# Designing a minibinder for Endonuclease V

Target, Endonuclease V: MTRINCIPPSELTGPHLVAEYRELPRVFALVKAAIQRGETTADRRNPRAYTLGTGHVRFFYTRLSFLAKRQASLVAEMQARGYTPQFTATHELLIDIPPEWCCDWEPSNEAMAINRARIVERLRR

Starting binder: GDDEDDYYDLLESLSKEELNLYLKFFDEFYKIFMRIMKESGDEKDEEDIDELTDDFWDAFMKDFEEYIKELRKR

Modelled complex:
């Protein structure tokens, strides 16, 4: 599954930037489906910390304000590099999502280190 | 893991111009995907959605790879 990064988009290669832009909005659809199934923000499957393994996506289920801001940052970086993303109305991602799912998040130094290490490992292949 | 790595292999093989074409293809597929998810997601759990996403994604990547292959023949 494609990673959702937490480091600044300016640190991403073009391919990694495009990949995240593509995948990140999917989380909002997953959360809407989870709400319809009756899930709560306290679901035991939701990890408490950023991880690259199982639960990577579910960590973000309650941090949708972070994701919406991140998508806007991805779009801005893509535009600065001369890419032409068509989905630019990123504020619409939060429409109809209850506020208890829409928390912000400040990535810790540990989370960013985990993310940077994975990217370095990928690029050295 | 390994599936993720194969996935990035394609994107890393693309020129900047080809990545922009990828974005145009993806943005159109995203609209279709979101409509399908809205129509199907009401009755599906996370595993069903993941499987549908994987199938849809594989089809998209296959079509895009064919398009790029044809484009590069010139």
């Amino acid at each position: 599954m494609t990673r959702i990064n937490c480091i600044p988009p300016s640190e991403l290669t073009g391919p990694h930037l495009v990949a995240e832009y593509r995948e990140l909005p999917r989380v909002f659809a997953l959360v809407k489906a989870a709400i319809q199934r009756g899930e709560t923000t306290a679901d035991r499957r939701n990890p408490r910390a950023y991880t690259l393994g199982t639960g990577h996506v579910r960590f973000f289920y309650t941090r949708l304000s972070f994701l919406a801001k991140r998508q806007a940052s991805l779009v801005a970086e893509m535009q600065a590099r001369g890419y032409t993303p068509q989905f630019t109305a990123t504020h619409e991602l939060l429409i109809d999502i209850p506020p208890e799912w829409c928390c912000d998040w400040e990535p810790s130094n540990e989370a960013m280190a985990i993310n940077r290490a994975r990217i370095v490992e990928r690029l050295r292949r | 893991g390994d599936d993720e790595d194969d996935y990035y292999d394609l994107l890393e093989s693309l020129s900047k111009e080809e990545l922009n074409l990828y974005l145009k293809f993806f943005d159109e597929f995203y609209k279709i995907f979101m409509r399908i998810m809205k129509e199907s997601g009401d009755e599906k759990d996370e595993e069903d959605i993941d499987e549908l996403t994987d199938d849809f994604w594989d089809a998209f990547m296959k079509d895009f790879e064919e398009y790029i292959k044809e484009l590069r023949k010139r």

All structures and outcomes here are computed predictions, not experimental measurements.

## Candidate 1

Q: Would E4P with F33V hurt how this binder sticks to the target?

A: No, the prediction shows no real effect, and the starting design remains the incumbent. In the binder's first helix, Pro4 gives up Glu4's salt bridges to target Arg3 and Arg118, which suggests they are dispensable. Position 33, in the second helix, makes no lasting contact as Phe or Val.

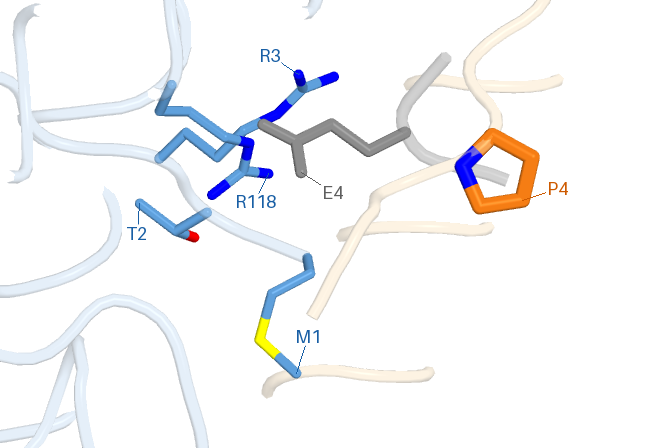
E4P beside target Arg3 and Arg118, with the old side chain gray, the new one orange and target residues blue. Dashes in these pictures mark polar contacts in a single prediction; the description keeps to bonds found in a majority of the models.

## Candidate 2

Q: Is predicted binding worse or better with F26L?

A: Worse. In the second helix, Leu26 rests against target Tyr21 and Arg22 as Phe26 does. The cost may be indirect: binder Tyr22 loses its hold on target Arg22, and binder Glu12 loses its hydrogen bond to target His16.

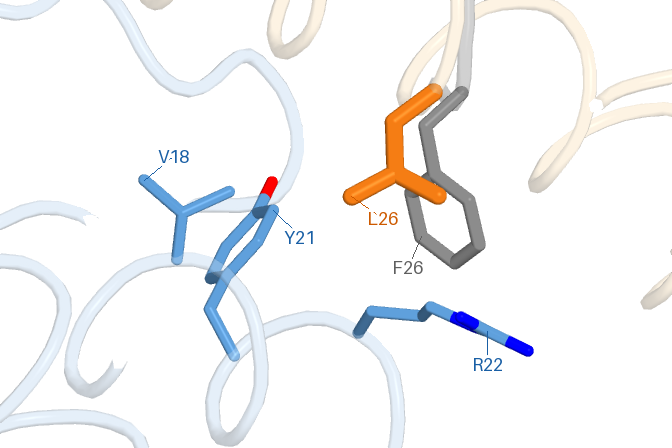
F26L with target Val18, Tyr21 and Arg22.

## Candidate 3

Q: Do D9E and E12D together strengthen predicted binding?

A: No, it gets weaker. In the incumbent's first helix, Asp9 and Glu12 both pair with target Arg122, and Glu12 also meets target Pro15 and His16. The mutations preserve charge but alter reach, which may matter here. The variant cannot be placed reliably, so its contacts are unknown.

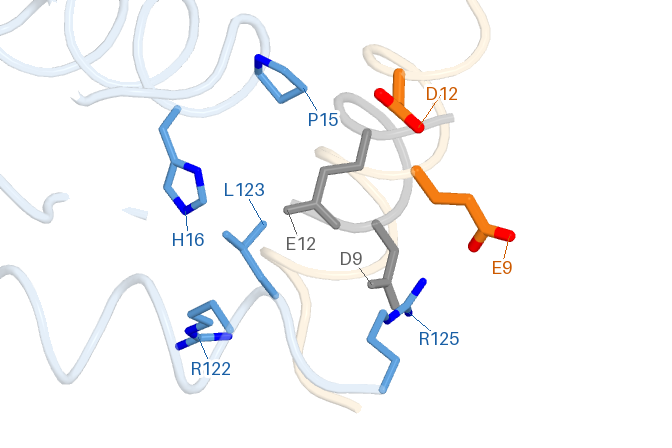
D9E and E12D near target Pro15, His16 and Arg122.

## Candidate 4

Q: Relative to the incumbent, is the F26D variant a tighter or a looser binder?

A: Tighter, by prediction, so it becomes the incumbent. Phe26's packing against target Tyr21 and Arg22 gives way to a backbone hydrogen bond with Arg22. The binder shifts, bringing its Glu46 onto target Leu30 and its Glu47 into a salt bridge with target Arg58, though some first-helix packing is lost. An acid plausibly suits this arginine-rich surface.

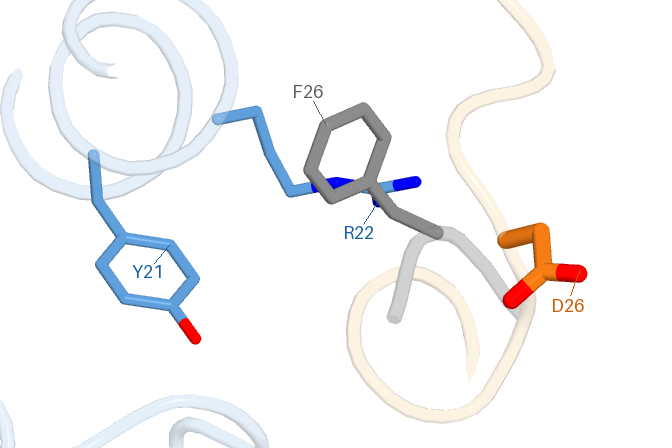
F26D with target Tyr21 and Arg22.

## Candidate 5

Q: Is the variant with D9P and F33Y worth pursuing for binding?

A: Not for binding, which is predicted to be unchanged. Binder Pro9 drops Asp9's salt bridges to target Arg122 and Arg125. In a shifted pose, binder Tyr33 lies against target Arg26 and Ala29, whereas Phe33 only grazes target Met1. Gain and loss may cancel.

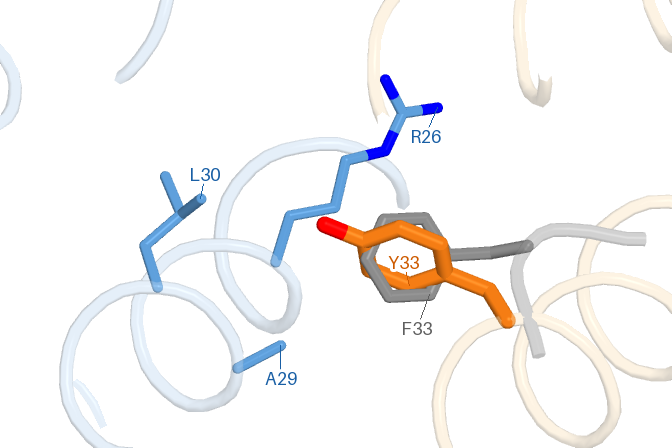
F33Y near target Arg26, Ala29 and Leu30, with the old binder overlaid on the new pose.

## Candidate 6

Q: Would N20I with Y30E hurt the binder's grip?

A: No, little effect is expected. Binder Ile20 keeps contact with target Tyr83 but cannot make Asn20's hydrogen bonds to the backbone of target Gly82 and Thr84. Binder Glu30 replaces Tyr30's packing against target Arg26 with a salt bridge, which may compensate. The incumbent stays.

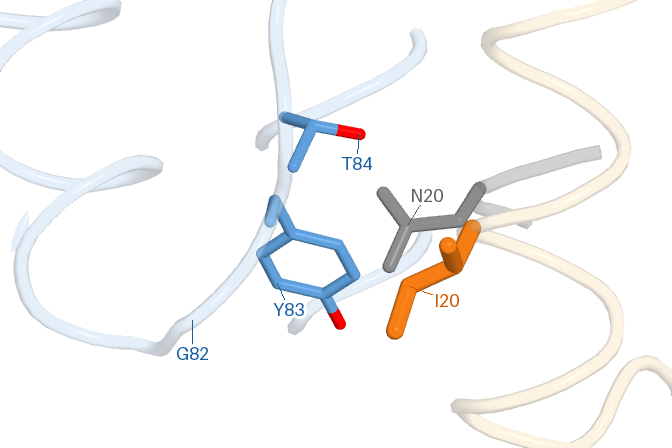
N20I with target Gly82, Tyr83 and Thr84.

## Candidate 7

Q: Is predicted binding worse or better with L11I and L23K?

A: Far worse, and no dependable pose emerges. Binder Leu11 only brushes target Pro15 and Ala19, but Leu23, in the second helix, nestles among target Val18, Tyr21, Met78 and Tyr83. A charge in that hydrophobic patch is the likelier problem, although neither mutation is tested alone.

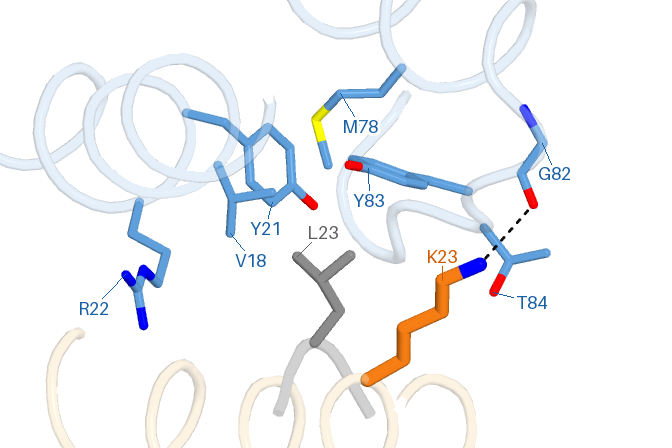
L23K among target Val18, Tyr21, Met78 and Tyr83.

## Candidate 8

Q: Do Y8N and E12F strengthen binding to the target?

A: No, modelled binding stays about the same. Binder Tyr8 leans on target His16 and Arg122, while Asn8 hardly reaches Arg122. Binder Phe12 forfeits Glu12's hydrogen bond and salt bridge but covers target Pro15, His16 and Arg122, so one ring may stand in for the other.

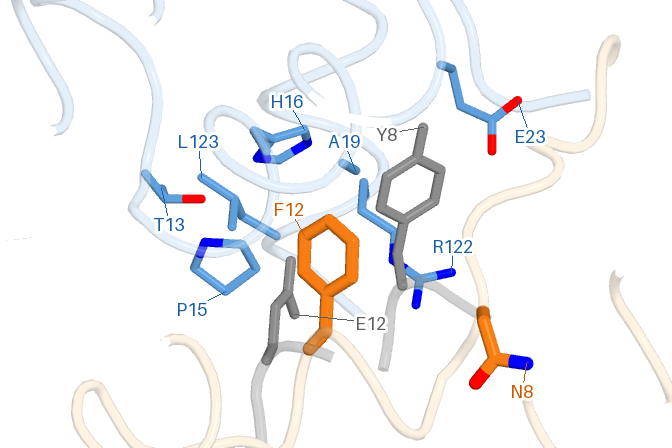
Y8N and E12F near target Pro15, His16, Ala19 and Arg122.

## Candidate 9

Q: Compared with the incumbent, is the E47K variant tighter or looser?

A: Neither; computed affinity is about equal. In the third helix, Glu47 forms a salt bridge with target Arg58 and a hydrogen bond with target Tyr61. Lys47 instead makes a backbone hydrogen bond with target Arg26. Tolerating a charge reversal suggests that the bridge is replaceable.

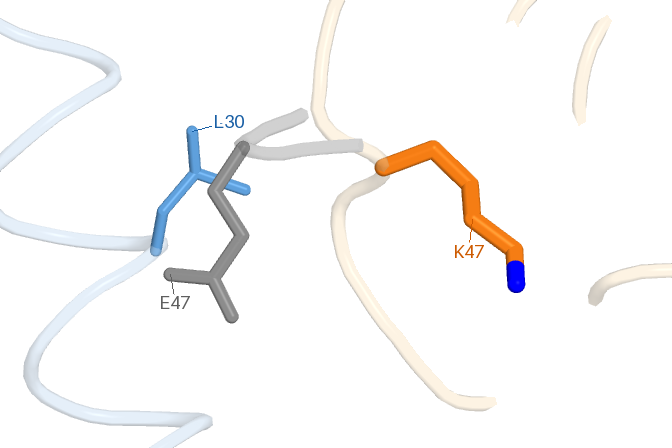
E47K near target Leu30, with the old binder overlaid on the new pose.

## Candidate 10

Q: Is D9E alone worth pursuing for binding?

A: No, it is predicted to bind worse. Binder Asp9 pairs with target Arg122 and Arg125, whereas Glu9 only skims Arg122. The pose moves, and binder Glu12 loses its hydrogen bond to target His16. With the charge unchanged, the longer side chain seems a poor geometric fit.

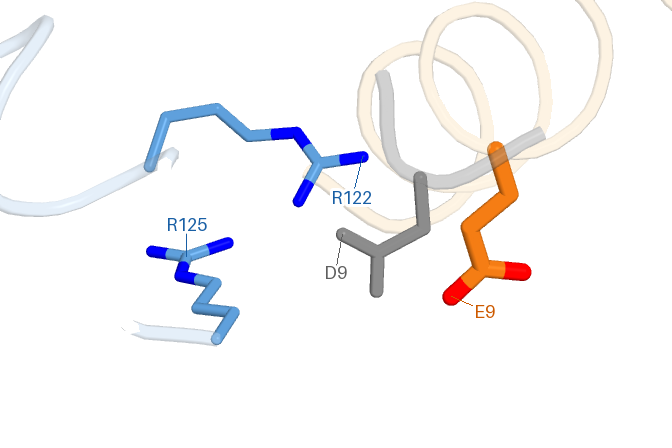
D9E with target Arg122 and Arg125.

## Candidate 11

Q: Would D5P with D45N hurt how the binder sticks?

A: Yes, it is predicted to hurt. Binder Asp5 forms salt bridges with target Arg122 and Arg125; Pro5 loses both and meets target Met1 in a shifted pose. Binder loop residue 45 stays marginally in touch with target Arg37. The lost first-helix acid is the more plausible cause, though it is not isolated.

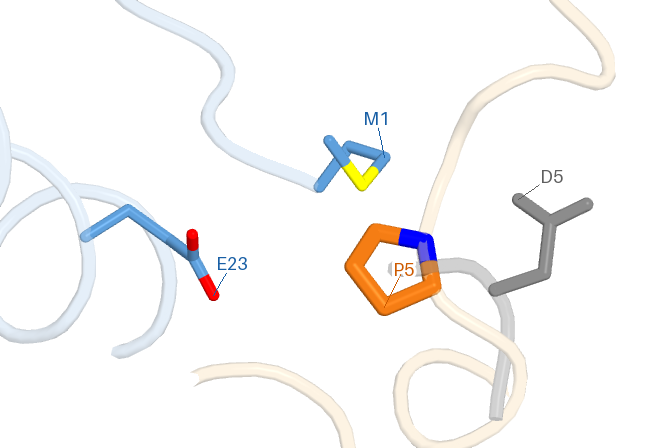
D5P near target Met1 and Glu23, with the old binder overlaid on the new pose.

## Candidate 12

Q: Is binding worse or better with D9E and E46Y?

A: Worse, by prediction. Binder Glu9 loses the bridges to target Arg122 and Arg125. In the third helix, Glu46 pairs with target Arg26 and rests on target Leu30, while Tyr46 scarcely reaches either. Since D9E is unfavorable alone, the share due to E46Y is unclear.

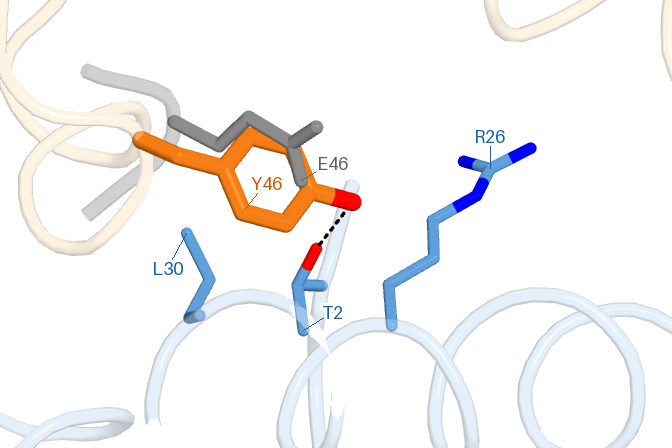
E46Y with target Thr2, Arg26 and Leu30.

## Candidate 13

Q: Do Y8F and L23Y strengthen predicted binding?

A: No, it gets much weaker, and the variant's placement is too uncertain to show contacts. Y8F removes just a hydroxyl from the ring beside target His16 and Arg122. L23Y puts a bulkier, more polar side chain where leucine fits against target Val18, Tyr21, Met78 and Tyr83. Crowding there is a reasonable but unproven explanation.

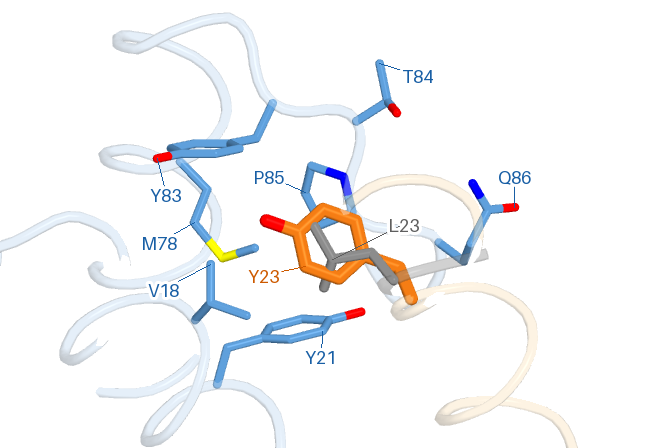
L23Y among target Val18, Tyr21, Met78 and Tyr83.

## Candidate 14

Q: Relative to the incumbent, is the variant with Y7E and D42G tighter or looser?

A: It is modelled as tighter and becomes the incumbent, retaining F26D. Binder Tyr7's hydrogen bond to target Glu23 gives way to a salt bridge from Glu7 to target Arg22, despite the like charge of Glu23 nearby. In the binder's loop, Asp42 has no stable contact, while Gly42 edges up to target Ala33, Gln36 and Arg37 as the pose shifts. The new charge pair, a more flexible loop or both could be responsible.

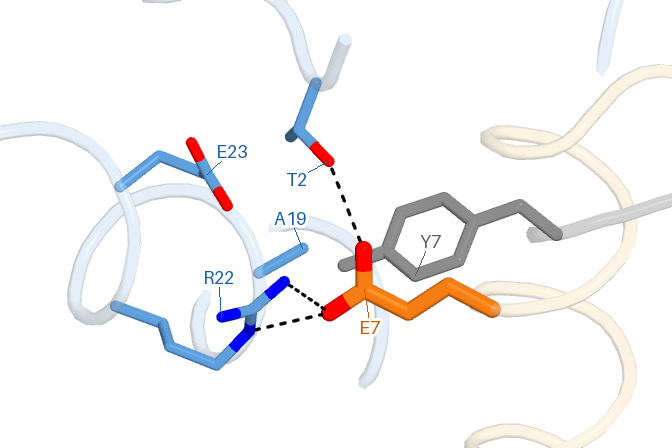
Y7E with target Ala19, Arg22 and Glu23.

## Candidate 15

Q: Is the variant with F33Y and K44L worth pursuing for binding?

A: Yes, it is predicted to bind far better and takes over as incumbent. Binder residue 33 still lies against target Arg26, and loop residue 44 keeps its backbone hydrogen bond to target Arg37. Another backbone bond to Arg37 passes from binder Gly41 to Gly42, and binder Glu46 gains contact with target Leu30. These modest changes do not explain so large a gain.

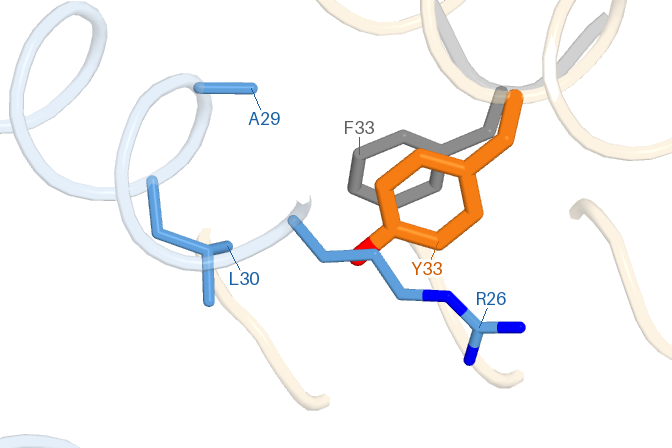
F33Y with target Arg26, Ala29 and Leu30.

## Candidate 16

Q: Would D9E with E46A hurt the binder's hold on the target?

A: Yes, it is expected to hurt badly. Binder Glu9 fails to keep Asp9's salt bridge to target Arg122. Binder Ala46 still touches target Leu30 but lacks Glu46's contact with target Val57. Both losses may contribute.

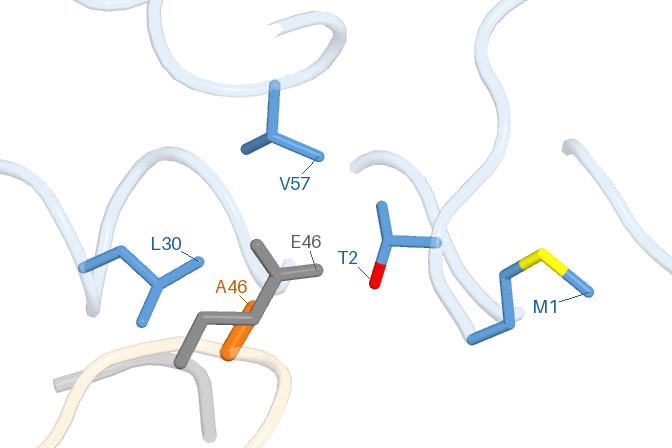
E46A with target Leu30 and Val57.

## Candidate 17

Q: Is predicted binding worse or better with Y8L and Y22L?

A: Far worse. Binder Leu8 keeps target Pro15, His16 and Arg122 but loses Ala19, while binder Leu22 keeps target Arg22 but loses Val18. Binder Leu11 also parts from Val18. Two smaller side chains probably cover this target helix less well, though their effects cannot be separated.

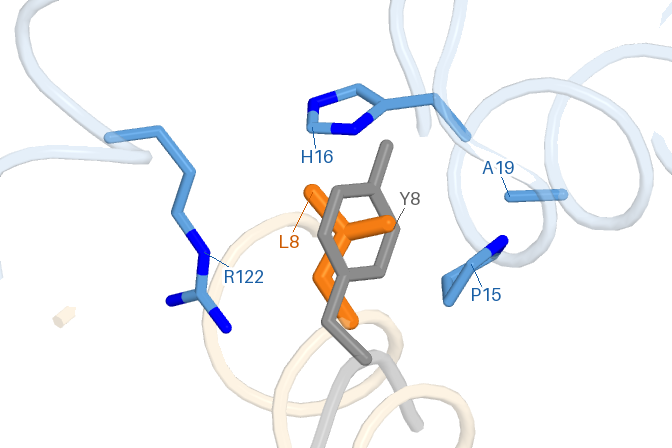
Y8L with target Pro15, His16, Ala19 and Arg122.

## Candidate 18

Q: Does D45S strengthen binding to the target?

A: No, computed binding gets weaker. Binder Asp45 only grazes target Leu30 and Arg37, and Ser45 has no persistent contact. Nearby, binder Gly42 loses its backbone hydrogen bond to Arg37 and binder Glu46 leaves Leu30, hinting that Asp45 helps position the loop.

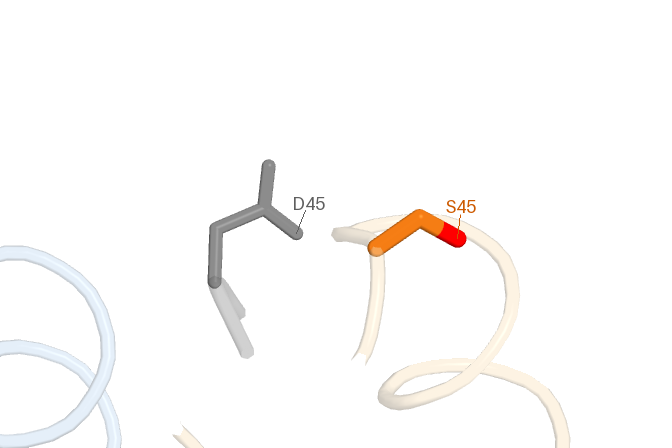
D45S with the old binder overlaid on the new pose and no target residue near enough to draw.

## What this target wants from a binder

The best design overall is candidate 15, which carries Y7E, F26D, F33Y, D42G and K44L. It is predicted to bind far better than the start, with a confidently modelled interface.

Final binder: GDDEDDEYDLLESLSKEELNLYLKFDDEFYKIYMRIMKESGGELDEEDIDELTDDFWDAFMKDFEEYIKELRKR

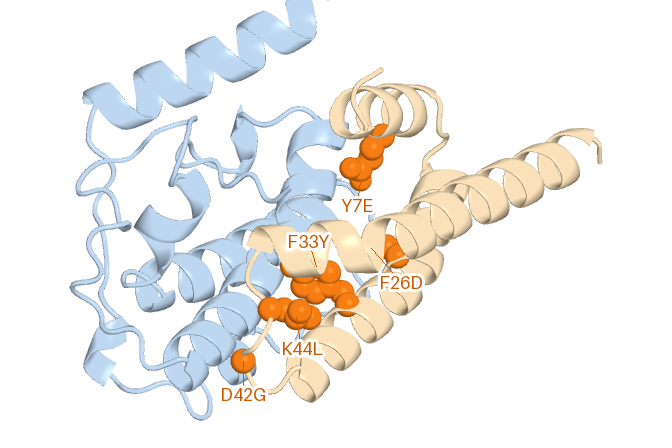
The final complex, with the target pale blue, the binder pale orange and side chains that differ from the start as orange spheres.

The predictions favor a hydrophobic center, with binder Leu23 against target Tyr21 and Met78, and binder Leu11, Leu19 and Tyr22 around target Val18. Both pairs that make position 23 charged or bulkier fare very poorly, as does replacing binder Tyr8 and Tyr22 together with leucine. Losing the ring at 8 is tolerated when one arrives at 12.

They also favor well-placed acids facing the target's arginines: binder Asp5 and Asp9 toward the Arg122 and Arg125 patch, and binder Glu7 and Asp26 toward Arg22. Single mutations support Asp over Phe or Leu at 26, and Asp over Glu at 9. Every candidate containing D9E is predicted to bind worse, whereas the acids at binder positions 4 and 47 appear replaceable.

At the edge of the interface, the favored design sets Tyr33 against target Arg26 and Glu46 against target Leu30 and Val57, while its loop residues Gly42 and Leu44 make backbone hydrogen bonds with target Arg37. The mutations at 7, 33, 42 and 44 are supported only in their pairs. The predictions also favor keeping binder Asp45 over serine, even though it hardly touches the target.